The target was a response regulator receiver protein: MRLERLAYVDDDPDIREIARFALVELGGLDVRCWSGGAAFLAAAHDAWMPQMVLLDLGMPGLSGAEVVAAMRRDPTLRTVPVLVLTAVPDPARAVEGLGGVAGWLAKPFDPLRLAAAVRAVWVGREAQ

The starting nanobody, numbered sequentially along its chain, was: QVQLVESGGGLVQAGGSLRLSCAASGSINDRRITGWYRQAPGKQRELVAAIFKFGFTLYADSVKGRFTISRDNAKNTVYLQMNSLKPGDTAVYYCNLYRSVNNEDEEYWGQGTQVTVSS

In silico complex, binder last:
């Protein structure tokens, strides 16, 4: 199944705009953004269901682990893969505590390469 | 609602310079991203450069260091300064305005201006 619908969760409005340009205009994806984990989790995902969630770990409020855990308890979101965005020095260690994430990408990201990187994770997920 | 008109194209010798202009007939307020794309015959349209509301800029690898995108909000105009032009830069250049509001996207394209770089 081809990746088409992507949720992007990040509290920084400027980074959200750059990411939408990169993923929608340059990458051709159907992207919806949320300003935080709580807003994403509160949304009704009935008319538009993400195939993957790109989740910024650097947000105030709910931690990345709390967002993933909440997704796994939600019948509509429990199987949706999560790709983590992080600027921490050791991203692999940071994501080890996050049950069932599909991978991670470093921040800052290159807007010209973001869509290809996301698609590579999607394809690699299916190969497993 | 928004019309984009490109100008400044033409024929130029390799190593020369051109400045493209993109005039907008509406406000290009702080929620807009303006970009330049190009399309050579038989090729897909590709991004050349983009400028964001706070001055963040992007350049394709093929033009980095040679082209500069800039914006004059008072004139409602975006510019592309093209230096050290090469025959491979020959294409129709299009101005694009992209706006994203509340998970809805709007996009506007100019008619294009031809740039031809002779060797």
């Amino acid at each position: 199944m081809r990746l088409e619908r992507l949720a992007y969760v990040d509290d920084d409005p400027d980074i959200r705009e750059i990411a939408r340009f990169a993923l929608v205009e340059l990458g051709g994806l159907d992207v919806r953004c949320w300003s935080g984990g709580a807003a994403f989790l509160a949304a009704a995902h009935d008319a538009w269901m993400p195939q993957m969630v790109l989740l910024d770990l650097g947000m105030p409020g709910l931690s990345g682990a709390e967002v993933v855990a909440a997704m796994r308890r939600d019948p509509t979101l429990r199987t949706v893969p999560v790709l983590v965005l992080t600027a921490v020095p050791d991203p692999a260690r940071a994501v080890e505590g996050l049950g069932g994430v599909a991978g991670w990408l470093a921040k800052p990201f290159d807007p010209l390469r973001l869509a290809a990187a996301v698609r590579a994770v999607w394809v690699g997920r299916e190969a497993q | 609602q928004v019309q984009l008109v490109e100008s400044g194209g033409g024929l130029v010798q390799a190593g020369g310079s051109l400045r493209l202009s993109c005039a907008a007939s509406g406000s290009i307020n702080d929620r807009r991203i303006t970009g330049w794309y190009r399309q050579a015959p038989g090729k897909q349209r590709e991004l050349v450069a983009a400028i964001f509301k706070f001055g963040f800029t992007l350049y394709a690898d093929s033009v980095k260091g040679r082209f500069t995108i800039s914006r004059d909000n008072a004139k409602n105009t975006v510019y592309l300064q093209m230096n050290s032009l090469k025959p491979g830069d020959t294409a129709v250049y299009y101005c694009n305005l992209y706006r994203s509001v509340n998970n809805e996207d709007e996009e506007y394209w100019g008619q294009g201006t031809q740039v031809t770089v002779s060797s």

All structures and effects described here came from computation, and none was measured in an experiment.

## Step 1: Positions 98 and 107

The binder's CDR3 received Tyr98→Asn and Glu107→Lys. Tyr98 had rested against target Phe21 and Glu25, while Glu107 sat near the like-charged Glu25. A large predicted gain made this variant the parent. Asn98 held no steady contact, but Lys107 formed a salt bridge with Glu25, and binder Arg32 another with target Glu17. Turning repulsion into attraction probably helped, although neither mutation was tested alone.

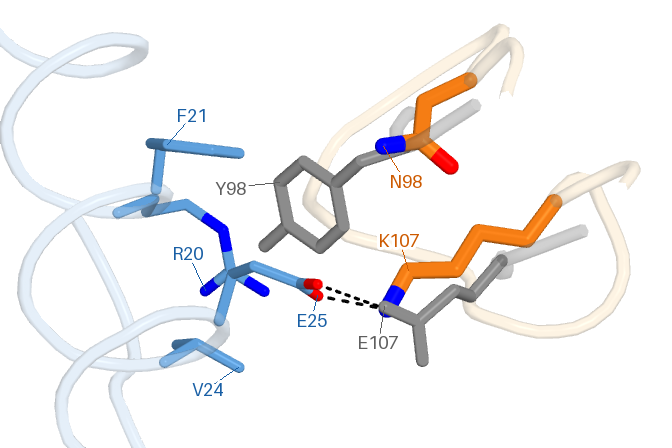
Tyr98→Asn and Glu107→Lys (old side chains gray, new orange) beside target Arg20, Phe21, Val24 and Glu25 (blue). The close-ups each come from a single predicted structure, whose polar contacts are dashed; only those that persist from model to model count as bonds in the text.

## Step 2: Positions 52 and 102

Phe52→Ile replaced a CDR2 ring lying against Glu17, Ile18 and Phe21 on a target helix, and Asn102→Ile changed a CDR3 residue without steady contacts. The predicted loss was large. No reliable complex emerged, perhaps because isoleucine could not cover the same surface as the ring.

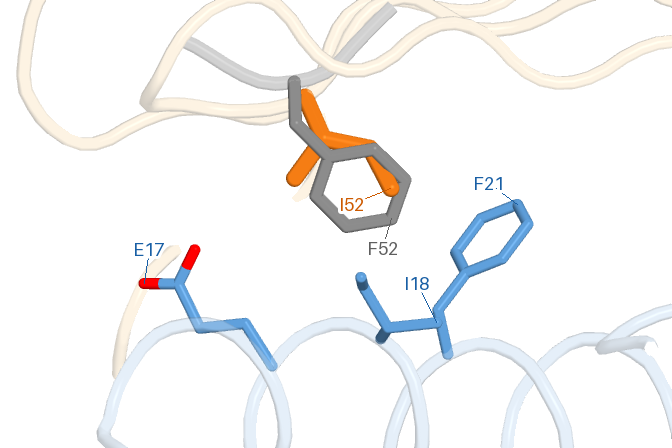
Phe52→Ile, overlaid on the parent's pose, with target Glu17, Ile18 and Phe21.

## Step 3: Positions 32, 50 and 102

Binder mutations Arg32→His, Ala50→Phe and Asn102→Tyr came together. Arg32 had paired with target Glu17, and Ala50 had touched target Phe21. A large predicted loss followed, without a dependable pose. A lost charge pair or crowding at position 50 may have contributed.

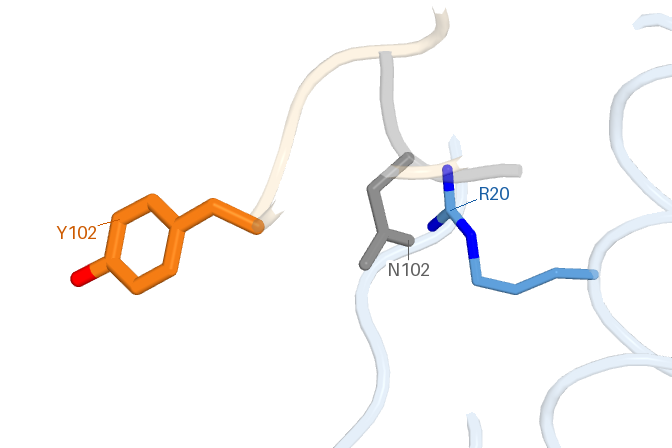
Asn102→Tyr, overlaid on the parent's pose, with target Arg20.

## Step 4: Positions 33, 54 and 59

This step combined Ile33→Pro, Phe54→Leu and Tyr59→Phe. On the target, Ile33 had contacted Phe21, Phe54 had met Asp14 and Ile18, and Tyr59 had grazed Leu112. The result was a large predicted loss. Pro33 touched Glu17 instead of Phe21, and Leu54 kept only Asp14, suggesting poorer coverage of the helix's hydrophobic face.

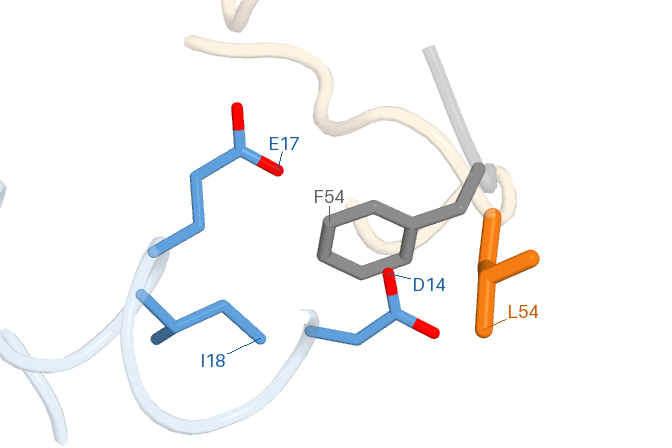
Phe54→Leu beside target Asp14, Glu17 and Ile18.

## Step 5: Positions 54 and 107

Phe54→Glu replaced the ring beside target Asp14 and Ile18, while Lys107→Arg changed the partner of target Glu25. Together they gave a predicted loss. Arg107 preserved the salt bridge, but Glu54 lay near the target's acidic Asp14 and Glu17, making repulsion the likelier cause.

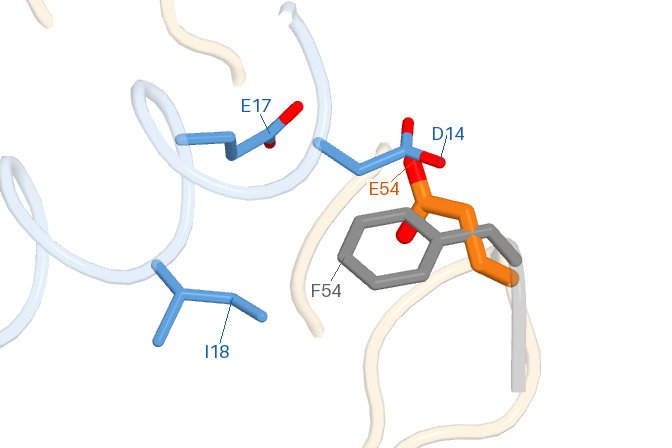
Phe54→Glu beside target Asp14, Glu17 and Ile18.

## Step 6: Positions 56 and 102

Phe56→Gln altered a CDR2 residue resting on target Ile18 and Pro111, and Asn102→Gln one with no steady partner. A predicted loss resulted. Gln56 only brushed Ile18, Gln102 stayed free, and binder Arg32 lost its bridge to Glu17. A polar amide presumably suited this nonpolar patch poorly.

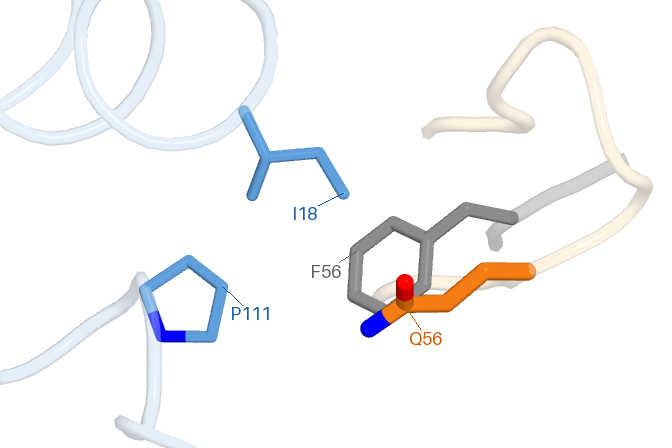
Phe56→Gln with target Ile18 and Pro111.

## Step 7: Positions 32 and 56

In the binder, Arg32→Lys changed the partner of target Glu17, and Phe56→Ile the ring over target Ile18 and Pro111. The predicted loss was large, and the binder could not be placed reliably. Charge and hydrophobicity were conserved, so shape or reach may have mattered.

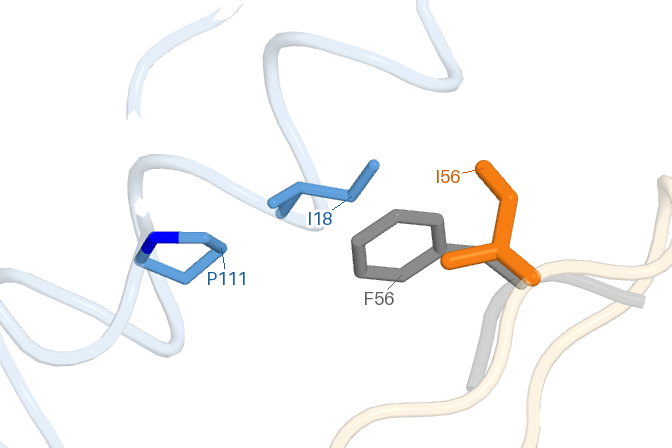
Phe56→Ile, overlaid on the parent's pose, with target Ile18 and Pro111.

## Step 8: Positions 52 and 56

Phe52→His and Phe56→Leu replaced rings that together covered target Glu17, Ile18, Phe21 and Pro111. They brought a large predicted loss and an uncertain pose. The phenylalanines seemed hard to replace, though neither was mutated alone.

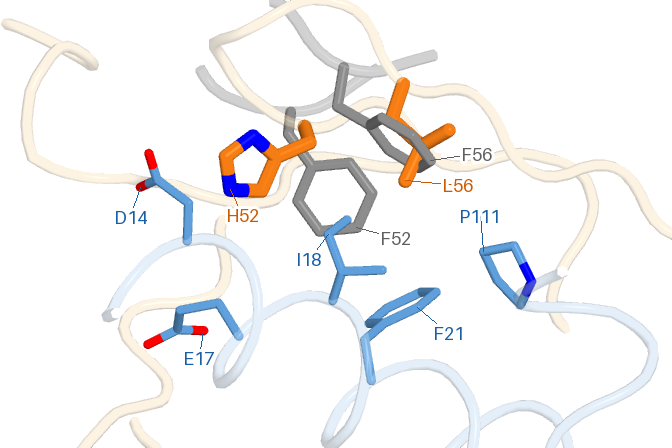
Phe52→His and Phe56→Leu with target Glu17, Ile18, Phe21 and Pro111.

## Step 9: Positions 54 and 100

Phe54→Asn removed the ring touching target Asp14 and Ile18, and Ser100→Thr changed a CDR3 residue then lacking steady contacts. With a predicted gain, the variant became the parent. Asn54 stayed against Asp14, Thr100 packed and hydrogen-bonded with target Arg20, and binder Ile33 regained contact with Glu17. Threonine's methyl group may have steadied its hydroxyl, while a neutral amide plausibly suited the acidic surroundings.

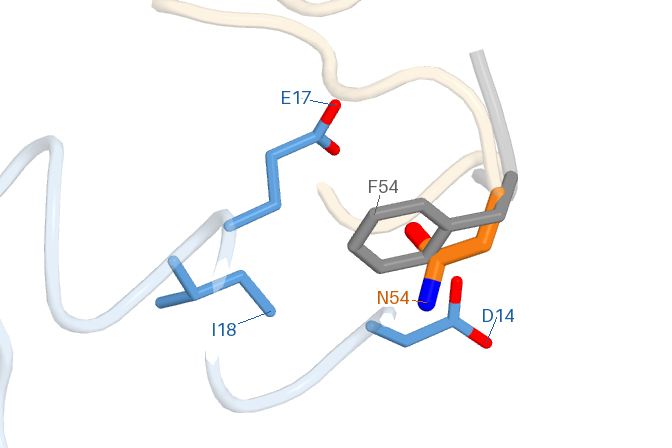
Phe54→Asn beside target Asp14, Glu17 and Ile18.

## Step 10: Positions 53, 103 and 104

The mutations were Lys53→Ser, Asn103→Asp and Glu104→Val. Lys53's backbone had hydrogen-bonded to target Glu17, Asn103 had engaged target Arg20, Arg32 and the Cys33 backbone, and Glu104 had grazed Arg20. A large predicted gain carried all three into the parent.

Ser53 added a side-chain hydrogen bond to Glu17, Asp103 gave up Cys33 but formed a salt bridge with Arg20, and Val104 had no steady partner. Elsewhere in the binder, Ala50 left target Phe21, while Arg31 bridged to target Asp14 and Glu17. Better matching of charges probably contributed.

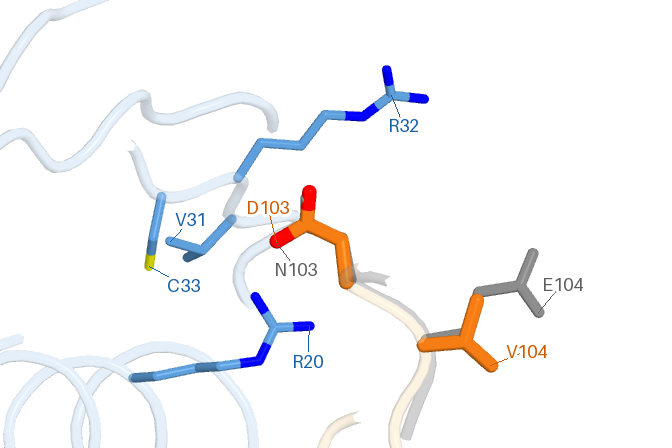
Asn103→Asp and Glu104→Val with target Arg20, Val31, Arg32 and Cys33.

## Step 11: Positions 31 and 58

Arg31→Tyr changed the CDR1 partner of target Pro13, Asp14 and Glu17, while Leu58→Tyr enlarged a residue nestled against target Phe21, Pro111 and Leu112. A large predicted loss left no trustworthy pose. Either the missing charge or the added bulk could have been responsible.

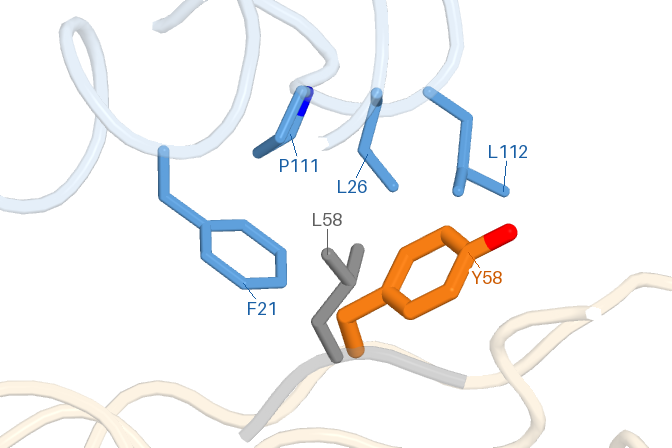
Leu58→Tyr, overlaid on the parent's pose, with target Phe21, Leu26, Pro111 and Leu112.

## Step 12: Positions 53 and 105

Ser53→Asn and Asp105→Ser replaced residues that had hydrogen-bonded to target Glu17 and paired with target Arg20, respectively. The predicted loss was large. Asn53 kept only the backbone bond, and Ser105 scarcely reached Arg20. Binder Thr100 also released Arg20, and framework Tyr37 lost its hydrogen bond to target Glu25, suggesting that these polar contacts supported one another.

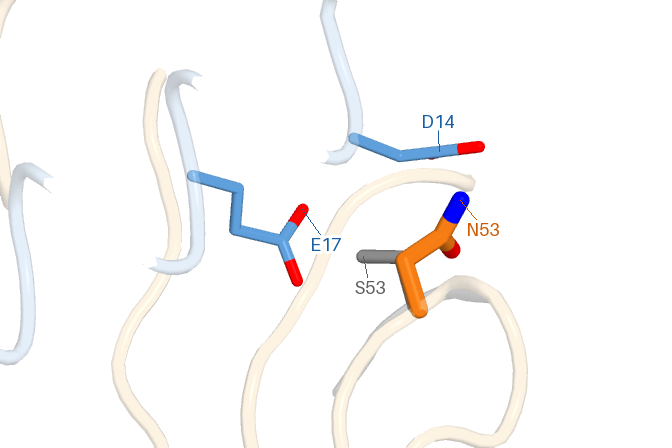
Ser53→Asn beside target Asp14 and Glu17.

## Step 13: Positions 54, 98 and 105

This step joined Asn54→Lys, Asn98→Lys and Asp105→Trp. On the target, Asn54 had touched Asp14, Asn98 had skimmed Phe21 and Glu25, and Asp105 had paired with Arg20. The prediction was essentially unchanged, and the parent stayed.

Lys54 still touched Asp14, Lys98 took over the Glu25 bridge from Lys107, and Trp105 spread across target Arg20, Phe21, Val24 and Glu25. This packing may have offset the loss of Arg20's bonds to binder Asp105 and Thr100.

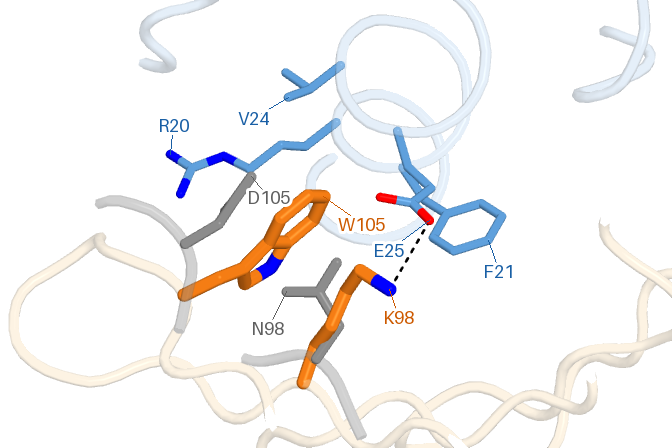
Asp105→Trp and Asn98→Lys with target Arg20, Phe21, Val24 and Glu25.

## Step 14: Positions 31, 53 and 54

Arg31→Tyr, Ser53→Asp and Asn54→Asp changed residues that between them contacted target Pro13, Asp14 and Glu17. The outcome was a large predicted loss, with no reliable complex. Removing a positive charge and adding two negative ones probably caused repulsion at this acidic patch.

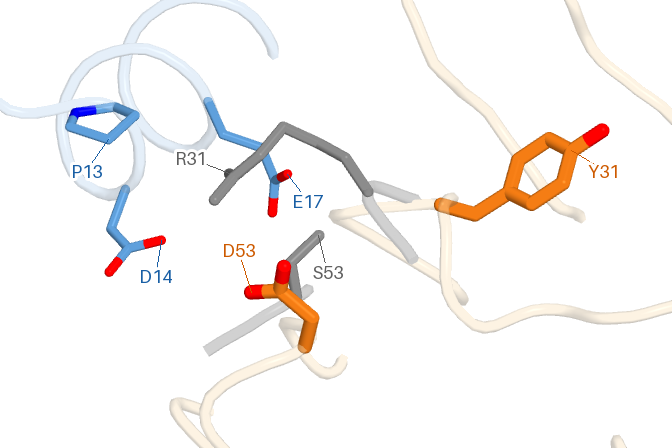
Arg31→Tyr and Ser53→Asp, overlaid on the parent's pose, with target Pro13, Asp14 and Glu17.

## Step 15: Positions 33, 58 and 98

Ile33→Gln, Leu58→Met and Asn98→Met surrounded target Phe21. Ile33 had also touched target Glu17, Leu58 had reached Pro111 and Leu112, and Asn98 had grazed Glu25. A predicted loss followed. Met58 kept leucine's contacts and Met98 settled against Phe21 and Glu25, but Gln33 lost Glu17, and the hydrogen bonds from binder Tyr37 and Thr100 disappeared. These losses may have outweighed the added packing.

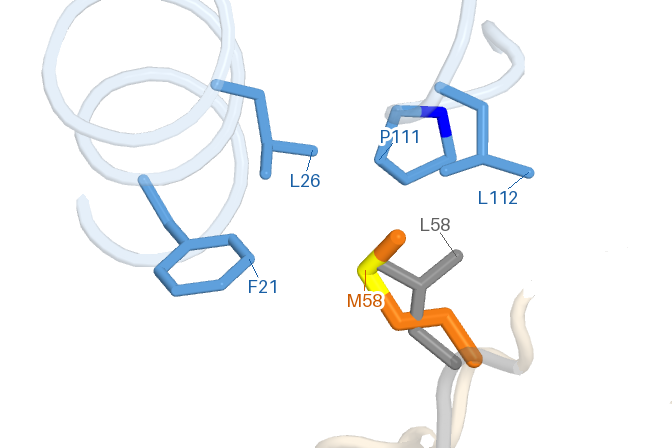
Leu58→Met with target Phe21, Leu26, Pro111 and Leu112.

## What the predictions favored

The best design combined the mutations of steps 1, 9 and 10, with a confidently modelled interface and a large predicted gain over the start: QVQLVESGGGLVQAGGSLRLSCAASGSINDRRITGWYRQAPGKQRELVAAIFSNGFTLYADSVKGRFTISRDNAKNTVYLQMNSLKPGDTAVYYCNLNRTVNDVDEKYWGQGTQVTVSS

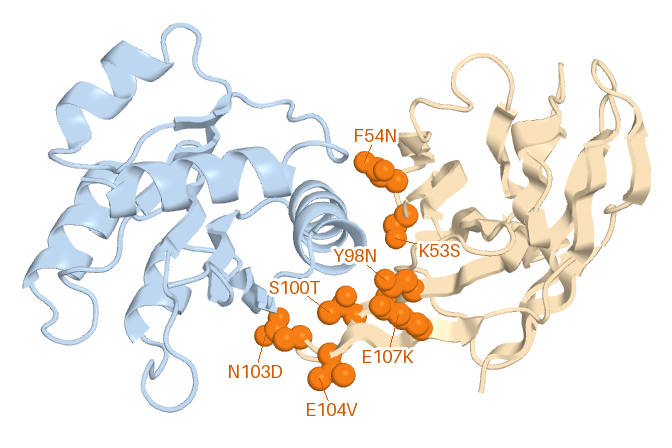
The final complex, with the target pale blue, the binder pale orange and side chains differing from the start as orange spheres.

The predictions favored hydrophobic cover for target Ile18, Phe21, Leu26, Pro111 and Leu112, supplied by binder Ile33, Leu47, Phe52, Phe56 and Leu58. Around this core, they favored complementary polar groups. Binder Arg31, Ser53 and Asn54 faced target Asp14 and Glu17, while Thr100, Asp103 and Asp105 surrounded target Arg20. Tyr37 and Lys107 met target Glu25, and Asp61 paired with target Arg113. Tryptophan at 105 was tolerated alongside lysines at 54 and 98.

Because mutations always came in groups, individual roles remained inferences. The predictions disfavored variants that placed acids near target Asp14, Glu17 or Glu25, replaced binder Phe52 or Phe56, removed Arg31 or Ile33, or put bulky rings at binder positions 50 or 58.